# Engineering a nanobody against a Mucilaginibacter AraC-like ligand binding domain-containing protein

Target sequence: MNTLTPFNMTELLHNDHYKIATIELAAGTNMPRHFSDCEGFLIVEKGSALLIYPGQTFELSSGSNLSIPPNEHHLIKVIEDFKAYLVLGNKSSVTFPNLS

Starting nanobody, numbered sequentially like the target: QVQLQESGGGLEQAGDSLRLSCAASGLTRTTPILGWFRQAPGKEREFVAYINSFFNSTYYTNSVKGRFTISRDNAKNTVYLQMNSLKPEDTAVYYCARIRYIEGSISADDVDYWGQGTQVTVSS

Backbone model:
């Protein structure tokens, strides 16, 4: 029985305009379905993953960067040990509707 | 070194309210997830609630949903647990916790730092 590498999050910056965190996930794990109320920006440092929207899937790898539209549900399936930076507006909220 | 200091515990009657506080210090790179566990006599510590201050999201164990509210004051680096409509089964030592990661269910094994605990007693 393998213990999954933790979903590790570290806040790097939070000012009056935006906030930045690192997100690390082990291969074979997921960031469950979620959405934000404001546009976000994702910058992939290492690893690979699938960013999955209803009807469309994007492949993520080292150097990938993209905006995350607000209010659109998505999930991330991690293929190779994954690290990314997430930039959000300072008052943004992220909802995981299926975690209850 | 990380320190978590709970306060606000006490004796209450069923139906009353109580607010717990947890002051955090020594966090040099913040894990944004703080929460509360509780331990009733003769039982294991059980998860109560957490807040992820980066996502502004909260999660509650089913037995406290609608009655307890977790919140965080980042300026004071303090987490609160507002406990309304208290029941005798809420009687426990309440522990503030820094939660290392989230993987659906939350257990005591997910915690990397504990506070000392504060007693909450609810009489019928």
């Amino acid at each position: 029985m393998n213990t999954l590498t933790p979903f590790n999050m570290t806040e790097l910056l939070h000012n009056d305009h935006y906030k930045i965190a690192t997100i690390e996930l082990a291969a074979g794990t997921n960031m469950p379905r979620h959405f934000s109320d404001c546009e976000g920006f994702l910058i992939v440092e290492k690893g690979s993953a699938l960013l999955i929207y209803p009807g469309q899937t994007f492949e993520l790898s080292s150097g990938s960067n993209l905006s995350i539209p607000p209010n659109e549900h998505h999930l991330i399936k991690v293929i190779e040990d994954f690290k990314a930076y997430l930039v959000l507006g300072n008052k943004s909220s992220v909802t995981f509707p299926n975690l209850s | 070194q990380v320190q978590l200091q709970e306060s606000g515990g006490g004796l209450e009657q069923a139906g009353d309210s109580l607010r717990l506080s947890c002051a955090a210090s020594g966090l040099t790179r913040t894990t944004p997830i703080l929460g509360w566990f509780r331990q009733a006599p003769g039982k294991e510590r059980e998860f109560v609630a957490y807040i992820n201050s980066f996502f502004n999201s909260t999660y509650y164990t089913n037995s406290v949903k609608g009655r307890f509210t977790i919140s965080r004051d980042n300026a004071k680096n303090t987490v609160y647990l507002q406990m309304n409509s208290l029941k005798p089964e809420d009687t426990a030592v309440y522990y503030c916790a820094r939660i290392r990661y989230i993987e659906g269910s939350i257990s005591a094994d997910d915690v990397d730092y504990w506070g000392q605990g504060t007693q909450v007693t609810v009489s019928s």

All structures and effects on binding described here were computed, not measured.

## Design 1

For the nanobody replacements Asn52 to Gln, Ile102 to Leu and Ser105 to Val, the prediction was that binding went up. In CDR3, Ile102 had only grazed target Phe7, whereas leucine packed against target Phe96 and Leu99, plausibly burying more hydrophobic surface. The pose also shifted, adding backbone hydrogen bonds to target Met9 and Glu11. This became the running best.

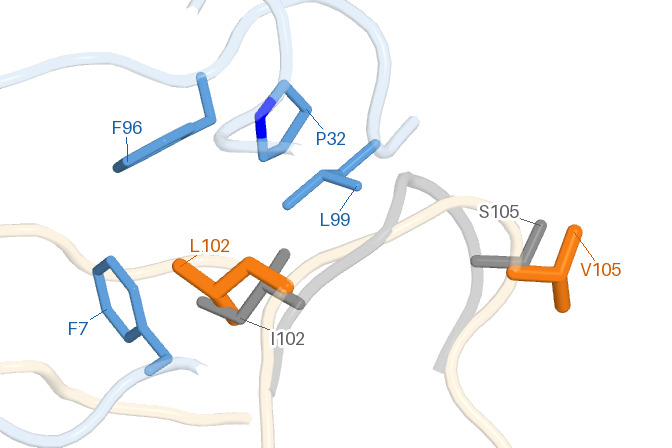
Ile102 to Leu and Ser105 to Val on the new pose, with old side chains gray, new ones orange, and target Phe7, Pro32, Phe96 and Leu99 blue. The close-ups each come from a single predicted structure, whose polar contacts are dashed; the text goes by what most predictions agree on, which may be fewer bonds.

## Design 2

The model suggested that Gln52 to Ala, Tyr59 to Phe, Arg100 to Gln and Leu102 to His hindered recognition. In a shifted pose, the more polar histidine lost leucine's packing, and Phe59, lacking a hydroxyl, lost the hydrogen bond to target Leu99's backbone. The running best stood.

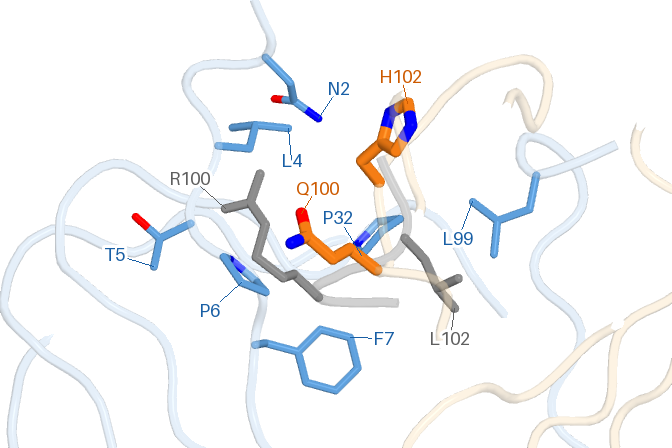
Leu102 to His and Arg100 to Gln near target Leu4, Pro32 and Leu99.

## Design 3

It seemed that Asn56 to Gly, Tyr101 to Gly, Asp109 to Glu and Tyr113 to Arg left predicted affinity lower, and they were dropped. The glycines probably mattered, removing a hydrogen bond to target Ser92 and packing against target Ser93 and Pro6.

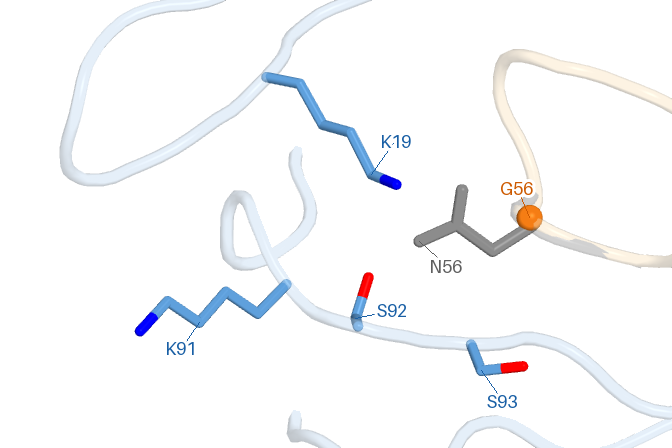
Asn56 to Gly near target Ser92 and Ser93.

## Design 4

With Phe54 to Ile, Phe55 to Tyr, Glu103 to Asn and Val111 to Gln, recognition was expected to deteriorate sharply. The two CDR2 phenylalanines had covered a largely hydrophobic patch including target Met9, Ala21, Leu86 and Val94. A smaller side chain and an added hydroxyl may have fitted poorly, but no reliable pose emerged. None was kept.

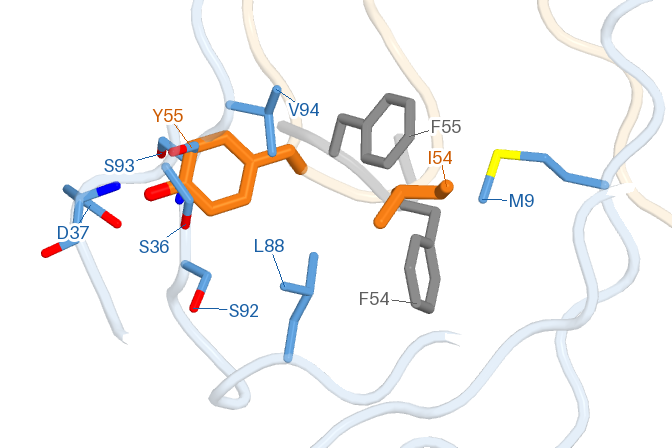
Phe54 to Ile and Phe55 to Tyr, overlaid on the earlier pose, near target Met9, Leu88 and Val94.

## Design 5

The call for Thr30 to Asn, Ile33 to Phe, Phe54 to His and Asn56 to Leu was that predicted binding fell steeply. The nanobody could not be placed with confidence. Histidine made the ring at 54 more polar, and leucine's side chain could not hydrogen-bond to target Ser92, so either may have contributed. The design was discarded.

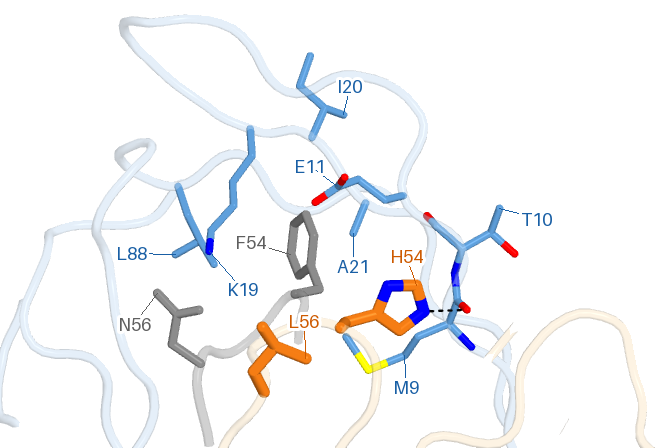
Phe54 to His and Asn56 to Leu near target Met9, Lys19 and Ala21.

## Design 6

Modelling suggested that Phe54 to Ile, Asn56 to Arg, Tyr59 to Arg and Tyr101 to Pro greatly hindered recognition. Three aromatic rings that had rested against the target disappeared together, and the complex was too uncertain to separate their effects. The running best remained.

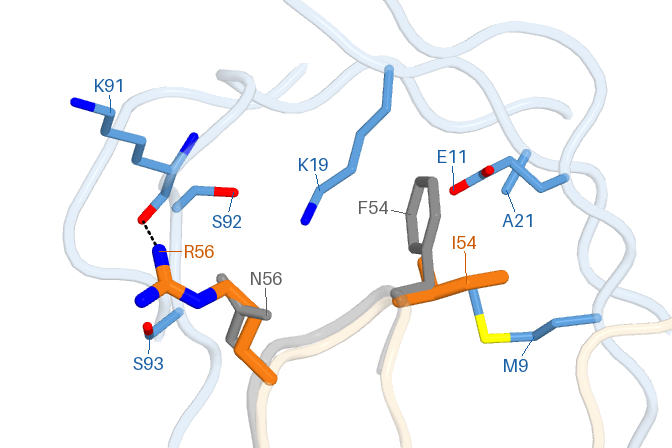
Phe54 to Ile and Asn56 to Arg near target Met9, Lys19 and Ser93.

## Design 7

Thr30 to Arg, Phe55 to Ile, Arg100 to Ser and Glu103 to Phe appeared to leave computed affinity much lower. Ile55 kept the backbone hydrogen bond with target Val94 but lost packing against target Met31, Leu86 and Phe96. New contacts from Phe103 to target Asn30, Met31 and Pro32 evidently did not compensate, and the design was set aside.

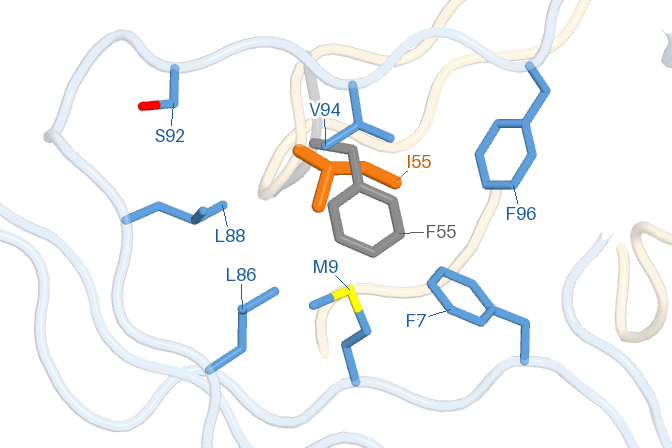
Phe55 to Ile near target Leu86, Val94 and Phe96.

## Design 8

Once Phe54 to Asp, Asn56 to Gly and Leu102 to Gly were made, modelled recognition deteriorated severely, with no dependable pose. Aspartate probably suited neither the hydrophobic patch nor the negative charge of target Glu11, while the glycines removed contacting side chains. Design 1 remained the running best.

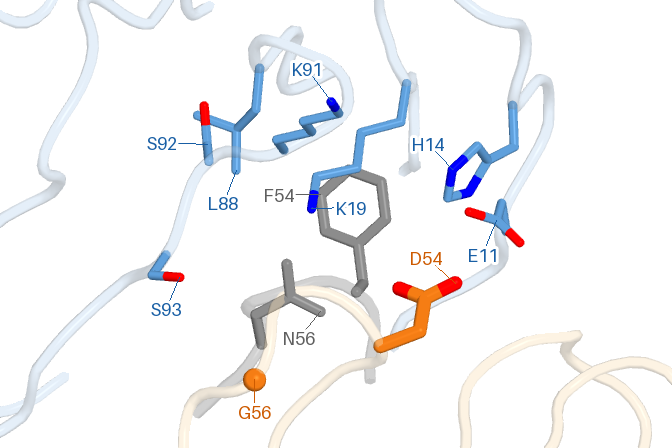
Phe54 to Asp and Asn56 to Gly, overlaid on the earlier pose, near target Glu11, Lys19 and Ser92.

## Design 9

For Arg29 to Lys, Phe55 to Leu, Thr58 to Ile and Gly104 to Thr, predicted binding was up. Leu55 touched fewer residues than phenylalanine but retained target Met9, Val94 and Phe96. Thr104 formed new backbone hydrogen bonds with target Ser100, perhaps outweighing the bond lost between position 29 and target Glu11. All four entered the running best.

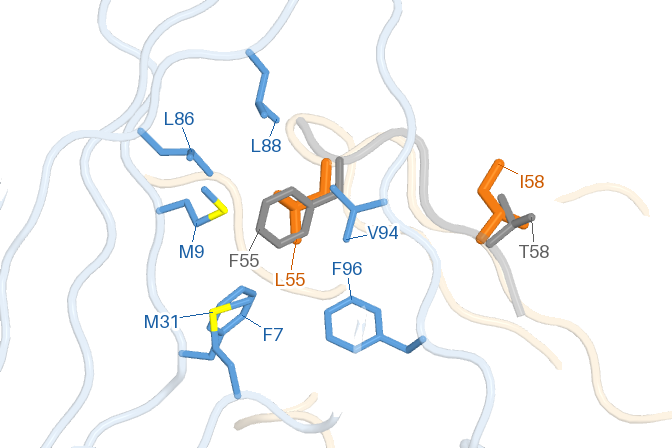
Phe55 to Leu and Thr58 to Ile, with target Met9, Val94 and Phe96.

## Design 10

The model indicated that Leu55 to Ile, Asn56 to Ser, Arg100 to Tyr and Asp112 to Asn strongly hindered recognition. The contacts did not readily explain this: Ile55 kept leucine's partners, Ser56 and Tyr100 made hydrogen bonds, and losses elsewhere came with gains. The replacements were dropped.

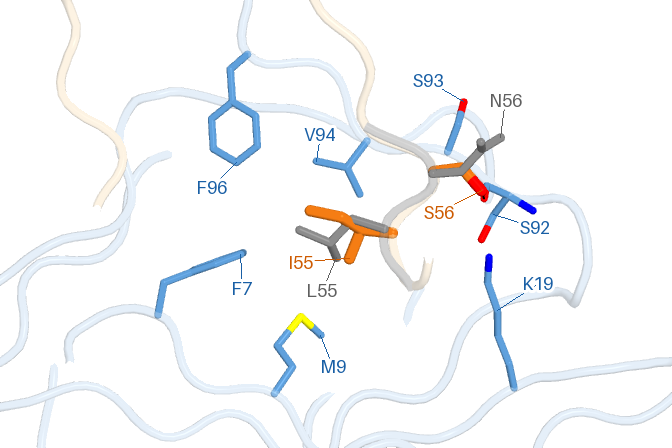
Leu55 to Ile and Asn56 to Ser near target Met9, Ser92 and Val94.

## Design 11

Arg100 to Val, Tyr101 to Arg, Asp109 to Thr and Asp110 to Leu seemed to leave modelled affinity higher. Val100 kept the backbone hydrogen bond with target Phe7 and settled against target Leu4 and Pro6, natural partners for a small hydrophobe. Arg101 exchanged tyrosine's bond to target Asn2 for one to target Thr5's backbone, and its long side chain lay against target Phe7 and Thr29. These gains plausibly outweighed some lost CDR2 packing. This became the running best.

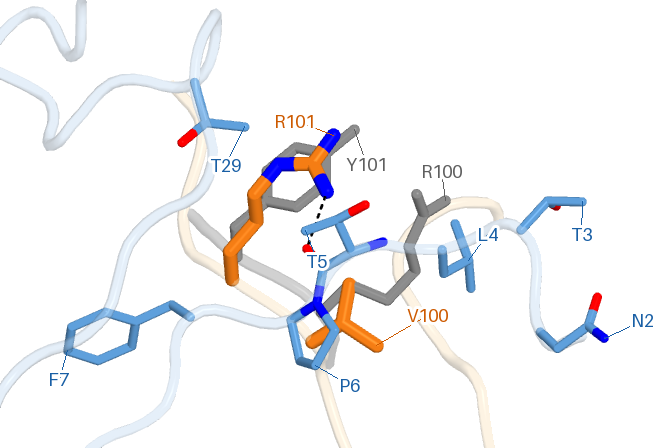
Arg100 to Val and Tyr101 to Arg near target Leu4, Thr5, Pro6 and Phe7.

## Design 12

With Tyr50 to Phe, Leu102 to Ala, Thr109 to Gln and Leu110 to Pro, recognition was predicted to deteriorate markedly. Ala102 traded target Pro32 and Phe96 for Phe7 and Leu99, probably burying less surface. Phe50 merely brushed target Leu99, where tyrosine had packed, and Val100 lost its backbone bond. The running best stood.

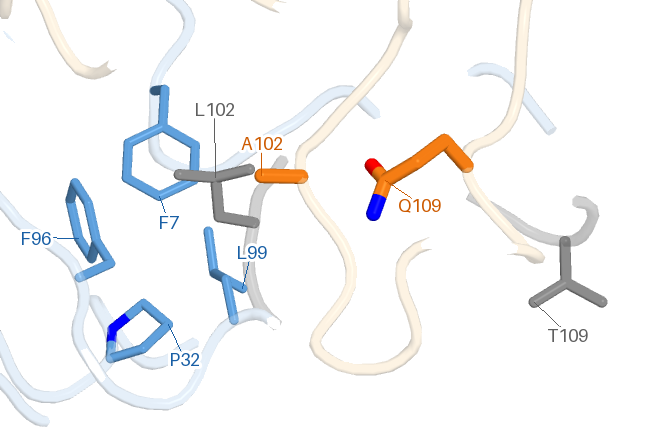
Leu102 to Ala and Thr109 to Gln, with target Phe7, Pro32, Phe96 and Leu99.

## Design 13

The call for Leu55 to Trp, Thr104 to Tyr and Ile106 to Asn was that computed binding dropped sharply, leaving no trustworthy pose. Tryptophan may have crowded target Met9 and Val94, while asparagine was a polar substitute for isoleucine against target Leu99. None was retained.

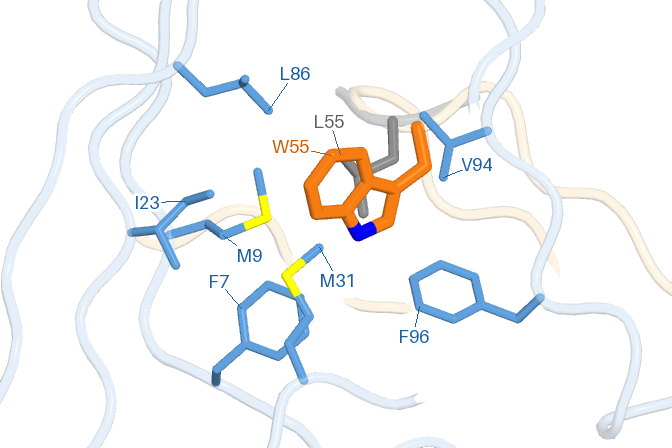
Leu55 to Trp near target Met9, Val94 and Phe96.

## Design 14

The prediction suggested that Gln52 to Val, Val100 to Ser, Val105 to Ser and Thr109 to Trp greatly hindered recognition. Small, polar Ser100 kept the backbone bond but lost packing against target Leu4 and Pro6, and Arg101 lost its hold on target Thr5 and Phe7. Trp109's packing against target Leu4 was apparently insufficient, and the design was discarded.

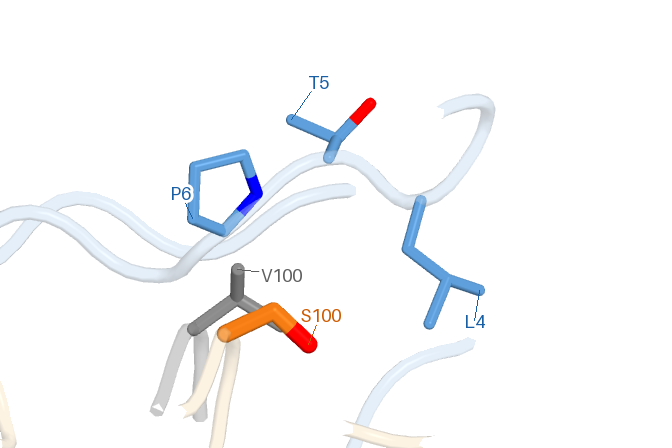
Val100 to Ser near target Leu4, Thr5 and Pro6.

## Design 15

It appeared that Phe54 to Asn, Asn56 to Asp, Val100 to Asn and Val105 to Ile left expected affinity far lower. No pose was convincing, possibly because hydrophobic contacts in both CDR2 and CDR3 had been handed to polar amides. The running best was unchanged.

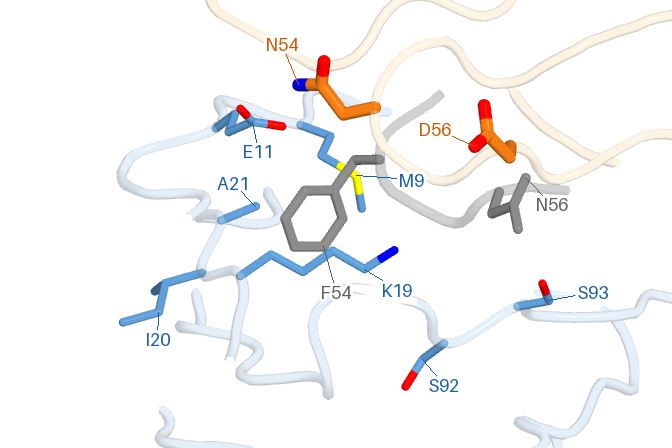
Phe54 to Asn and Asn56 to Asp, overlaid on the earlier pose, near target Met9, Lys19 and Ser93.

## Design 16

After Phe54 to Trp, Ser57 to Lys, Arg101 to Gln and Leu110 to Val, modelled recognition deteriorated greatly. Trp54 kept phenylalanine's contacts and added target Leu86 and Leu88, so the cause may have lain elsewhere. Gln101 made no lasting contact, and Lys57 bonded to the target backbone at Ser100 instead of Val94. All four were dropped.

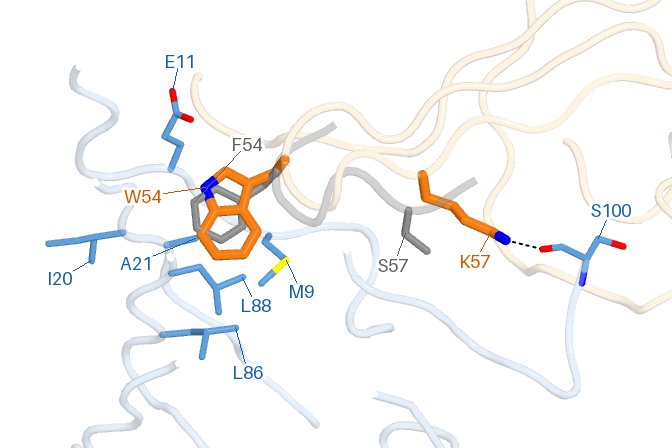
Phe54 to Trp and Ser57 to Lys, with target Met9, Leu86, Leu88 and Ser100.

## Design 17

For Leu55 to Gly, Tyr59 to Arg and Asp112 to Asn, predicted binding was far down, and the pose was unresolved. Removing leucine from target Met9 and Val94, and tyrosine from target Leu99, probably loosened two footholds at once. The running best stood.

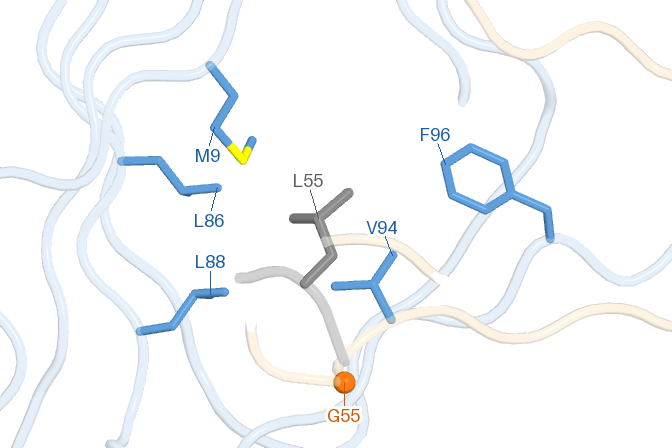
Leu55 to Gly, overlaid on the earlier pose, near target Met9, Val94 and Phe96.

## What the target wants from a binder

Design 11 was the best overall, combining the replacements of designs 1, 9 and 11. It had a confidently modelled interface and was predicted to bind far better than the starting nanobody.

Final sequence: QVQLQESGGGLEQAGDSLRLSCAASGLTKTTPILGWFRQAPGKEREFVAYIQSFLNSIYYTNSVKGRFTISRDNAKNTVYLQMNSLKPEDTAVYYCARIVRLETVISATLVDYWGQGTQVTVSS

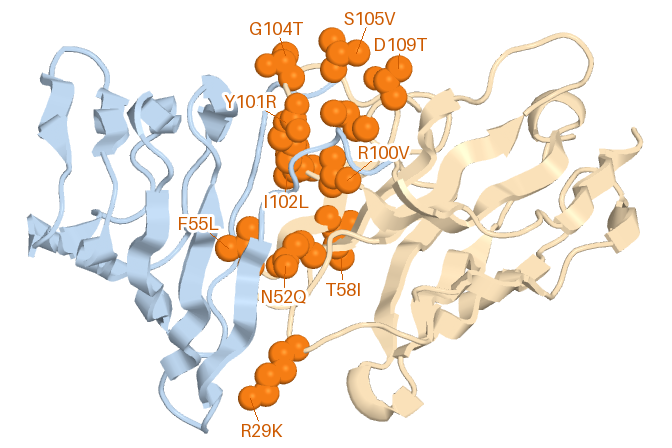
The final complex, with the target pale blue, the nanobody pale orange and replaced side chains as orange spheres.

In CDR2, the predictions favored Phe54 against target Met9, Glu11 and residues 19 to 21, with leucine or phenylalanine at 55 beside target Val94. Around this hydrophobic pair, nanobody Asn56, Ser57 and Tyr59 supplied hydrogen bonds to target Ser93, Val94 and Leu99.

In CDR3, they favored hydrophobic Val100 against target Leu4 and Pro6, long, hydrogen-bonding Arg101 at target Thr5, and Leu102 against target Pro32 and Phe96. Backbone pairing completed the interface, joining nanobody Thr31 to target Met9, Val100 to target Phe7, and Thr104 and Ile106 to target Ser100.

The predictions disfavored designs with smaller or polar residues at nanobody position 54; glycine, isoleucine, tyrosine or tryptophan at 55; any replacement of Asn56 or Tyr59; small polar residues at 100; and small or polar residues at 102. Because replacements always came in groups, each of these preferences remained an inference.